A phenylalanine in a loop of a bacterial polyhydroxyalkanoic acid synthase is our landmark today. Four side chains of our starting nanobody gather against it, while others reach charged residues elsewhere in the site.

Here is the target: MHIQVPYKHSKDKLDAYNKTKSIITSDYFNQWDVEVEIECAEEHPRIIVQGSGFRLQVNFEETSCEAYLELGLKYKLFQGIIEKKITNELSRKL

And here is the starting nanobody, our first lead: EVQLVESGGGLVQAGGSLRLSCVASGITILGLYLAWYRQPPGNERDWVATILAEDAVYADSVKGRFTVSRDNAKNTLYLQMNSLEPEDTATYYCWDDKRKIWGQGTLVTVSS

Backbone model:
């Protein structure tokens, strides 16, 4: 699943990356009782979140955030809901 | 220790309504992936509904009749069952998917 969010509140891709990095922490996912591994690579910039039954990759391009979401069977029935929530949150913040 | 305890089952006439509760202890249920299952007498346990955050998905057999909700202040998951039919007769369980924990179950009997 691919989500594209044009920047509205970010100066550039690095600004969008830093905002997203400050939100997407292990503590953030712990509030939903979800353990994740997070890889942040400023040089792209890119963030990868890996949890049980999902993988989210966020690439910060020049004018937009490009998010790629992979869902396992556990979350498949929620796919449309999850896509909408991610799109809305990124659009509001970035 | 994490525990789930269902309650609210009983005997109800067809067309009636019943609300089941699943009280959690040892965890806070806010936002969690939790589910309701049911086991009809002499049959396998069937999926009924799942909630994730404030959103729920339902088995086709219960869509429009059953509603899942949670009350974070009471640390309780609910299953509101309306328009009950004799085929809804089962022991109802709540399920914590991360911890693989079932509750003890609560029996619902729907008479014609």
């Amino acid at each position: 699943m691919h989500i594209q969010v044009p920047y509205k509140h970010s100066k550039d891709k690095l600004d969008a990356y830093n905002k997203t990095k400050s939100i997407i922490t292990s503590d953030y996912f712990n509030q939903w009782d979800v353990e994740v591994e997070i890889e942040c690579a400023e040089e792209h910039p890119r963030i990868i979140v890996q949890g049980s039954g999902f993988r989210l990759q966020v690439n910060f391009e020049e004018t937009s955030c490009e998010a790629y979401l992979e869902l396992g069977l556990k979350y498949k029935l929620f796919q449309g809901i999850i896509e909408k929530k991610i799109t809305n949150e990124l659009s509001r913040k970035l | 220790e994490v525990q789930l305890v269902e309650s609210g089952g009983g005997l109800v006439q067809a067309g009636g309504s019943l609300r089941l509760s699943c009280v959690a202890s040892g965890i806070t249920i806010l936002g969690l992936y939790l589910a309701w299952y049911r086991q009809p007498p002499g049959n396998e346990r069937d999926w009924v509904a799942t909630i994730l955050a404030e959103d729920a998905v339902y088995a086709d057999s219960v869509k429009g009749r059953f509603t899942v909700s949670r009350d974070n202040a009471k640390n309780t998951l609910y299953l509101q069952m309306n328009s009950l039919e004799p085929e809804d007769t089962a022991t109802y369980y709540c399920w914590d998917d991360k911890r693989k924990i079932w509750g003890q179950g609560t029996l619902v009997t729907v008479s014609s």

The structures are computed rather than measured, so read every effect on binding as a prediction. Numbering runs sequentially along each chain, without an antibody scheme, making our landmark target F78.

## Candidate 1: D55N

We begin in the binder's CDR2 with D55N, and predicted affinity is essentially unchanged. Aspartate rests against target I81 and forms a salt bridge with target K85. Asparagine keeps the packing but gives up the bridge, suggesting that this charge pair adds little. We keep the starting design.

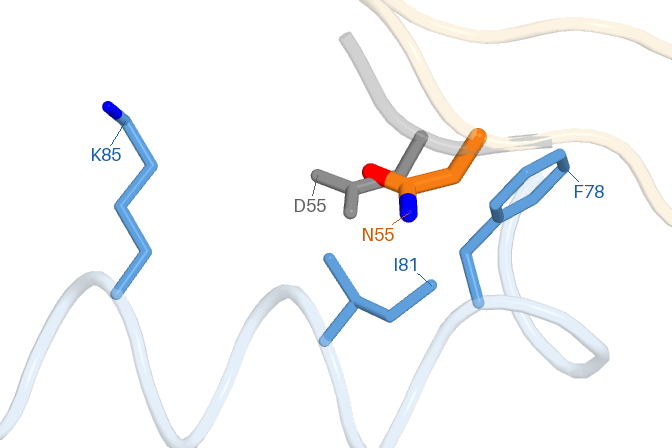
D55N beside target F78, I81 and K85, with the old side chain in gray, the new in orange and target residues in blue. The close-ups each come from a single predicted structure, whose polar contacts are dashed; the text counts only contacts that most of the models share.

## Candidate 2: L52E

L52E, also in CDR2, is predicted to weaken binding greatly. Leucine lies against the rings of target Y75 and F78, where a charged glutamate would probably be costly to bury. No reliable pose emerges, so the new contacts are unknown.

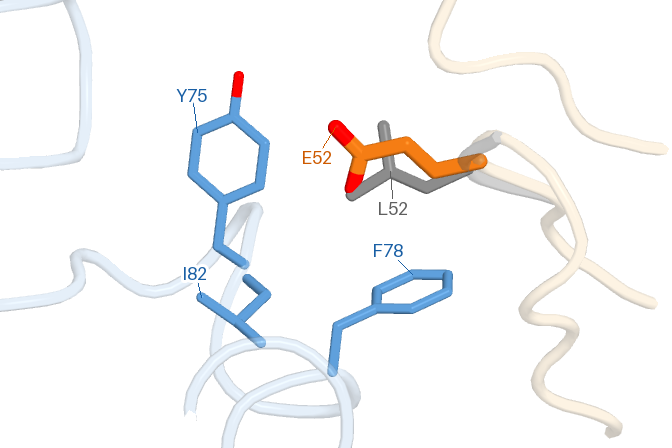
L52E, laid onto the earlier design's pose, with target Y75, F78 and I82.

## Candidate 3: L52N

With L52N, predicted affinity is again much lower, and the pose is uncertain. Asparagine is neutral, so charge cannot be the whole explanation. Target Y75 and F78 seem to need a hydrophobic partner, and the leucine stays.

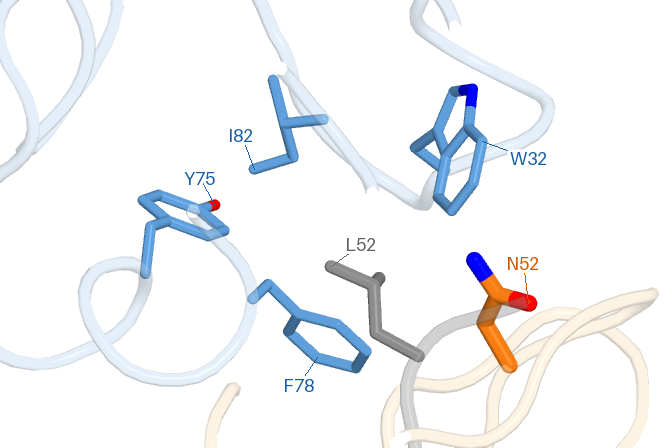
L52N among target W32, Y75, F78 and I82.

## Candidate 4: Y33G

Moving to CDR1, Y33G lowers predicted affinity. The binder's tyrosine hydrogen-bonds to the backbone of target K74 and leans on K74, Y75 and F78. We cannot place this candidate with confidence, but glycine has no side chain to supply those contacts. We set it aside.

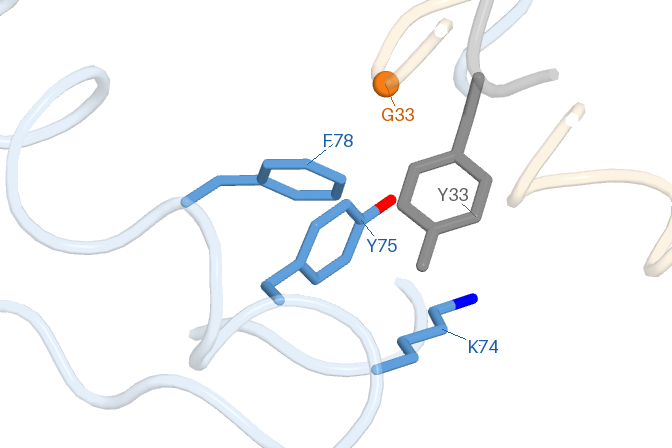
Y33G facing target K74, Y75 and F78.

## Candidate 5: Y33P and K98I

Pair Y33P with K98I in CDR3, and predicted affinity is far lower, with no dependable pose. Besides the tyrosine, we remove a lysine that holds target D33 by packing, a salt bridge and a hydrogen bond to its backbone. Either loss could matter, and neither mutation is kept.

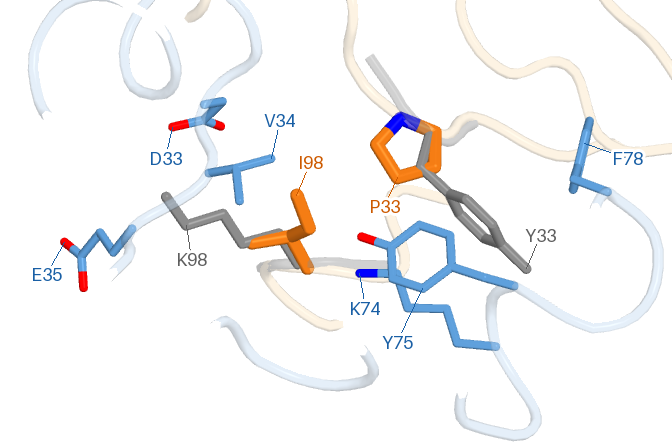
Y33P and K98I, laid onto the earlier design's pose, with target D33, V34, E35, K74, Y75 and F78.

## Candidate 6: D55L

Back in CDR2, D55L is predicted to weaken binding sharply. The aspartate meets target I81 and K85, while the leucine's placement is unresolved. Asparagine gave up the same salt bridge harmlessly, so the likelier problem is replacing a small polar group with a bulkier, greasy one.

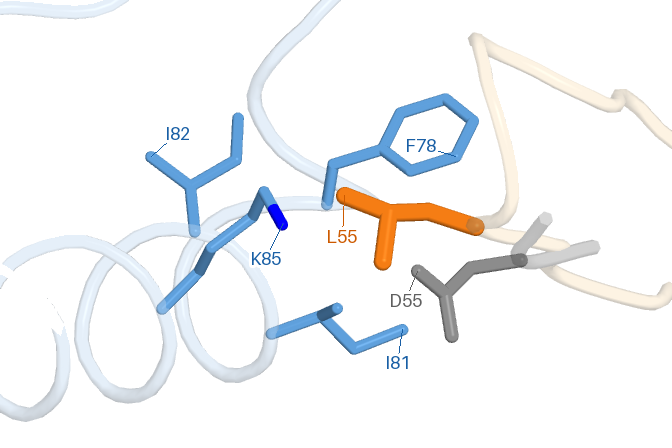
D55L near target F78, I81, I82 and K85.

## Candidate 7: L30F and Y33R

Two CDR1 mutations, L30F and Y33R, give much lower predicted affinity and no trustworthy pose. Binder L30 only grazes target Q31, whereas Y33 is well engaged. Arginine might sit poorly beside the positive target K74, though we cannot separate its effect from the phenylalanine's.

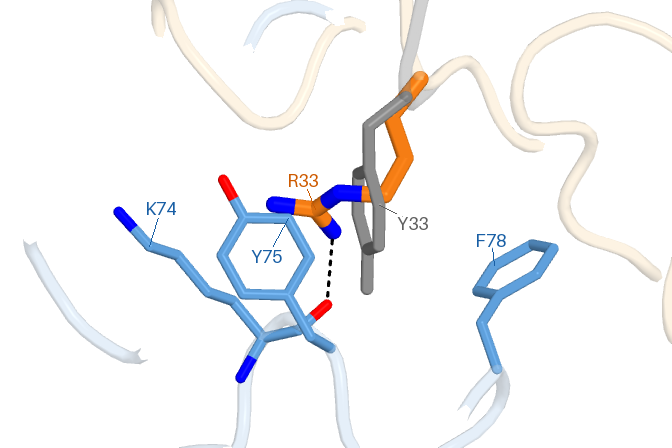
Y33R with target K74, Y75 and F78.

## Candidate 8: D97Y

In CDR3, D97Y is predicted to weaken binding severely. The aspartate touches target K74 and pairs with its charge. Tyrosine is neutral and much larger, so lost attraction or crowding could be responsible, but the pose is too uncertain to tell.

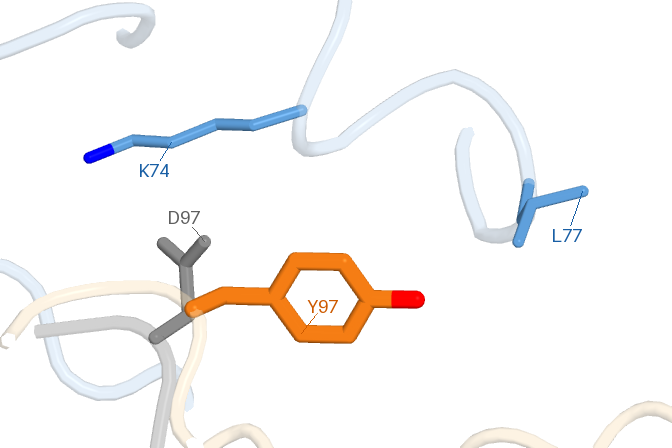
D97Y alongside target K74 and L77.

## Candidate 9: Y33E and I51F

When Y33E comes with I51F in CDR2, predicted affinity is far lower. An acid replaces the ring that meets target K74, Y75 and F78, and a bulky ring replaces an isoleucine that only brushes F78. Without a credible pose, the cause stays open. The starting design is still the current lead.

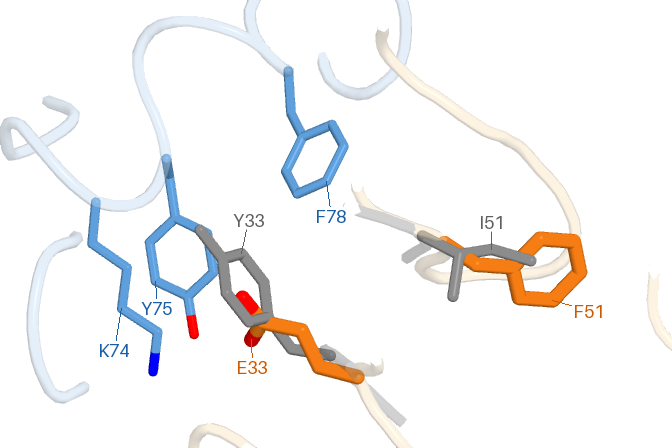
Y33E and I51F near target K74, Y75 and F78.

## Candidate 10: I29N

I29N, in CDR1, is predicted to strengthen binding. Isoleucine has no steady contact with the target, and asparagine only skims target N30, Q31 and D33, so look at what moves elsewhere. Binder L32 gains a backbone-to-backbone hydrogen bond with target W32 and shifts its packing from target D33 to V34. Binder L52 reaches target I82, while binder D97 stops packing against target K74.

Perhaps a polar residue beside this polar stretch lets the loop settle more favorably. We carry I29N forward in the current lead.

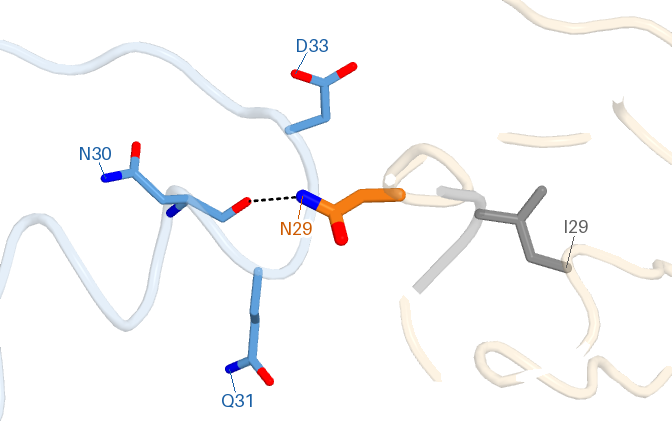
I29N, with the old binder laid onto the new pose, beside target N30, Q31 and D33.

## Candidate 11: L30R and Y33N

Adding L30R and Y33N makes predicted affinity much lower and leaves the pose unresolved. In the current lead, L30 scarcely reaches target W32, while Y33 sits against target K74 and Y75 and bonds to the K74 backbone. Losing that ring is a plausible cause, although the arginine may contribute.

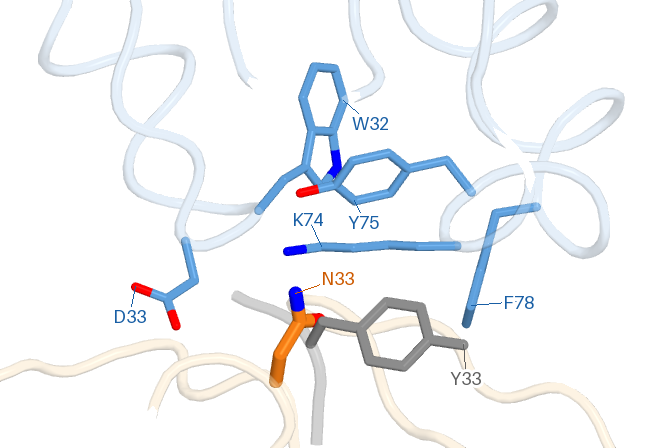
Y33N with target W32, D33, K74, Y75 and F78.

## Candidate 12: Y33M and K98D

Together, Y33M and K98D are predicted to weaken binding. Methionine lies against target K74, Y75 and F78, without tyrosine's hydrogen bond. Binder residue 98, its charge reversed, lets go of target D33 and forms a salt bridge with target K74 instead. The backbone bond between binder L32 and target W32 also disappears.

Giving up the hold on target D33 may be the cost, but the mutations are not separated here. We discard the pair.

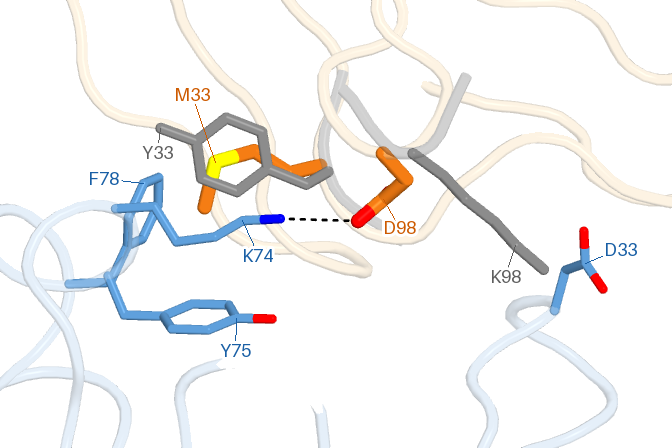
Y33M and K98D with target D33, K74, Y75 and F78.

## Candidate 13: Y33E

Now take Y33E alone: predicted affinity is far lower than the current lead's. Tyrosine's packing and hydrogen bond dwindle to glancing contact with target K74 and Y75. You might expect an acid to welcome a nearby lysine, but this spot appears to favor nonpolar contact with the lysine's carbon chain and the neighboring ring.

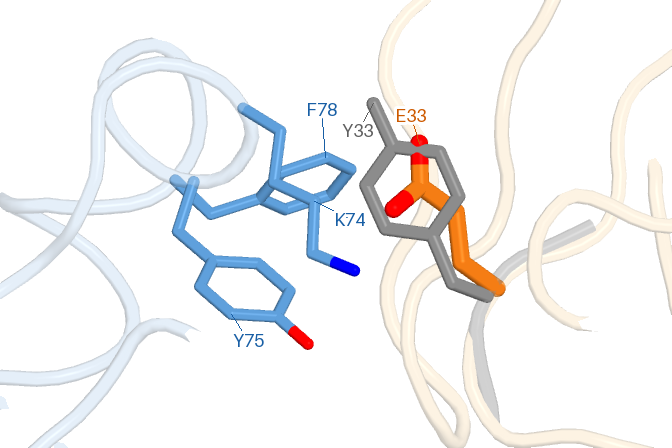
Y33E opposite target K74, Y75 and F78.

## Candidate 14: G31P and Y33M

Combining G31P and Y33M in CDR1 is predicted to strengthen binding greatly. Proline, like the glycine before it, only brushes target W32 and D33. Methionine keeps the packing against target K74 and Y75 and drops the hydrogen bond. Elsewhere, binder N29 settles against target Q31 and binder K98 adds a salt bridge to target E35, while framework W47 loses its packing against target L77.

Proline restricts a backbone that glycine leaves flexible, so it may hold the loop in a useful shape. Neither mutation is tested alone, however, so the credit belongs to the pair. Both join I29N in the current lead.

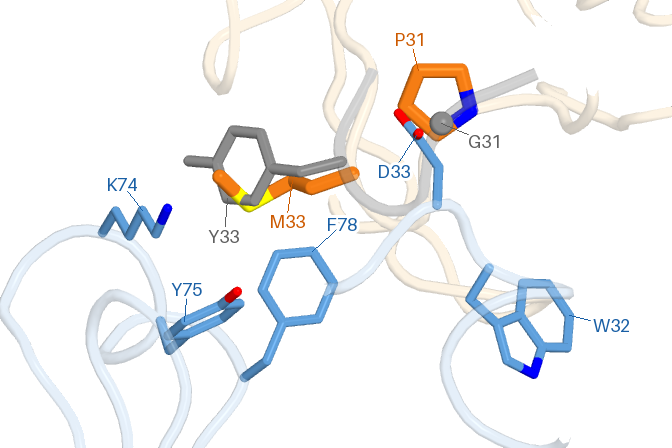
G31P and Y33M with target W32, D33, K74, Y75 and F78.

## Candidate 15: T50F

With T50F in CDR2, predicted affinity is lower. Threonine touches target F78, and phenylalanine touches both F78 and L77, so the contacts do not explain the loss. The ring may simply be too bulky here. We keep threonine.

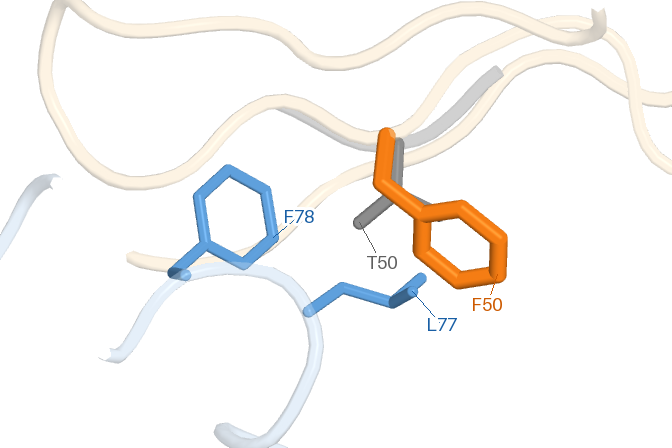
T50F next to target L77 and F78.

## Candidate 16: M33K

M33K is predicted to weaken binding. Lysine hydrogen-bonds to the backbone of target K74 but loses methionine's packing against K74 and Y75. Binder L32 picks up target Y75, while packing is lost between binder V57 and target L77, and between binder K98 and target D33. At binder position 33, packing seems worth more than the hydrogen bond, and methionine stays.

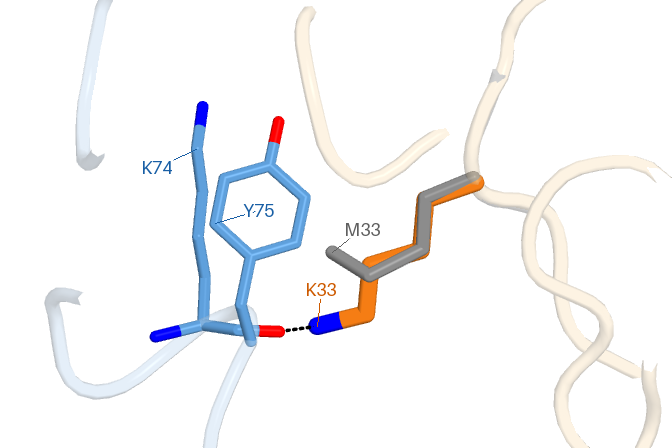
M33K beside target K74 and Y75.

## Candidate 17: L32I and L52D

Predicted affinity is much lower with L32I and L52D, and no convincing pose emerges. In the current lead, L32 nestles against target W32 and V34, and L52 against target Y75, F78 and I82. Aspartate fits the pattern of polar residues faring badly at binder position 52, though isoleucine's different branching could also disturb CDR1.

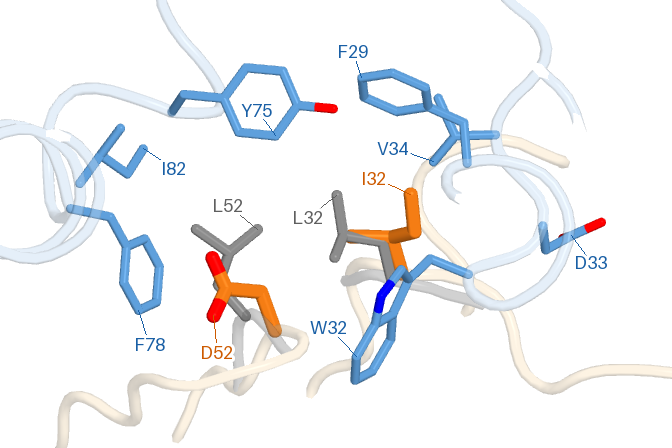
L32I and L52D, laid onto the earlier design's pose, with target residues including W32, V34, Y75, F78 and I82.

## Candidate 18: N29S and K98N

N29S with K98N lowers predicted affinity. Serine preserves asparagine's hydrogen bond to the backbone of target N30 and its packing against Q31, and adds contact with target D33. Binder N98 trades lysine's hold on target D33 and E35 for a hydrogen bond to target K74. Binder W47 regains target L77, but binder D96 now sits near the like charge of target D33. The lost positive charge is a likely, though unisolated, cause, and we keep neither mutation.

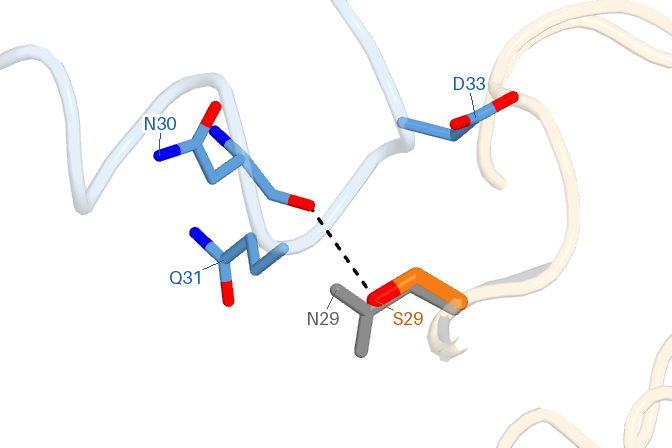
N29S near target N30, Q31 and D33.

## What this target wants

The best design overall is candidate 14, carrying I29N, G31P and Y33M. Its modeled interface is confident, and its predicted affinity is far higher than the starting nanobody's.

Here is its sequence: EVQLVESGGGLVQAGGSLRLSCVASGITNLPLMLAWYRQPPGNERDWVATILAEDAVYADSVKGRFTVSRDNAKNTLYLQMNSLEPEDTATYYCWDDKRKIWGQGTLVTVSS

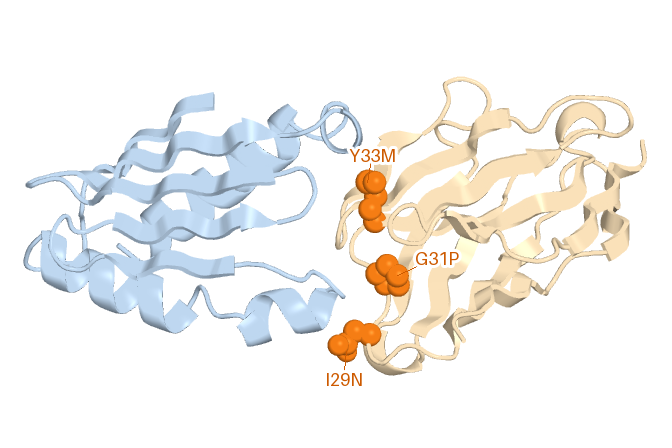
The whole final complex, with the target in pale blue, the binder in pale orange and the side chains that differ from the start as orange spheres.

The predictions favor a largely hydrophobic center around our landmark. Binder L52 covers target Y75, F78 and I82, supported by V57 and a small T50 against F78. Binder position 33 suits a sizable, mostly nonpolar side chain, methionine or tyrosine, against target K74 and Y75.

Along CDR1, they favor asparagine at 29 and proline at 31 together with methionine at 33, with L32 joined backbone to backbone with target W32. In CDR3, they favor positive charge facing the target's acidic loop, where K98 pairs with target D33 and E35, and R99 also pairs with D33. Binder position 55 accepts a small polar residue, aspartate or asparagine.

As for what to avoid in the binder, the predictions argue against polar or acidic residues at 52, glycine or a charge at 33, leucine at 55, and large rings at 50 or 97. Replacing the lysine at 98 also looks unfavorable, though that evidence comes only from paired mutations.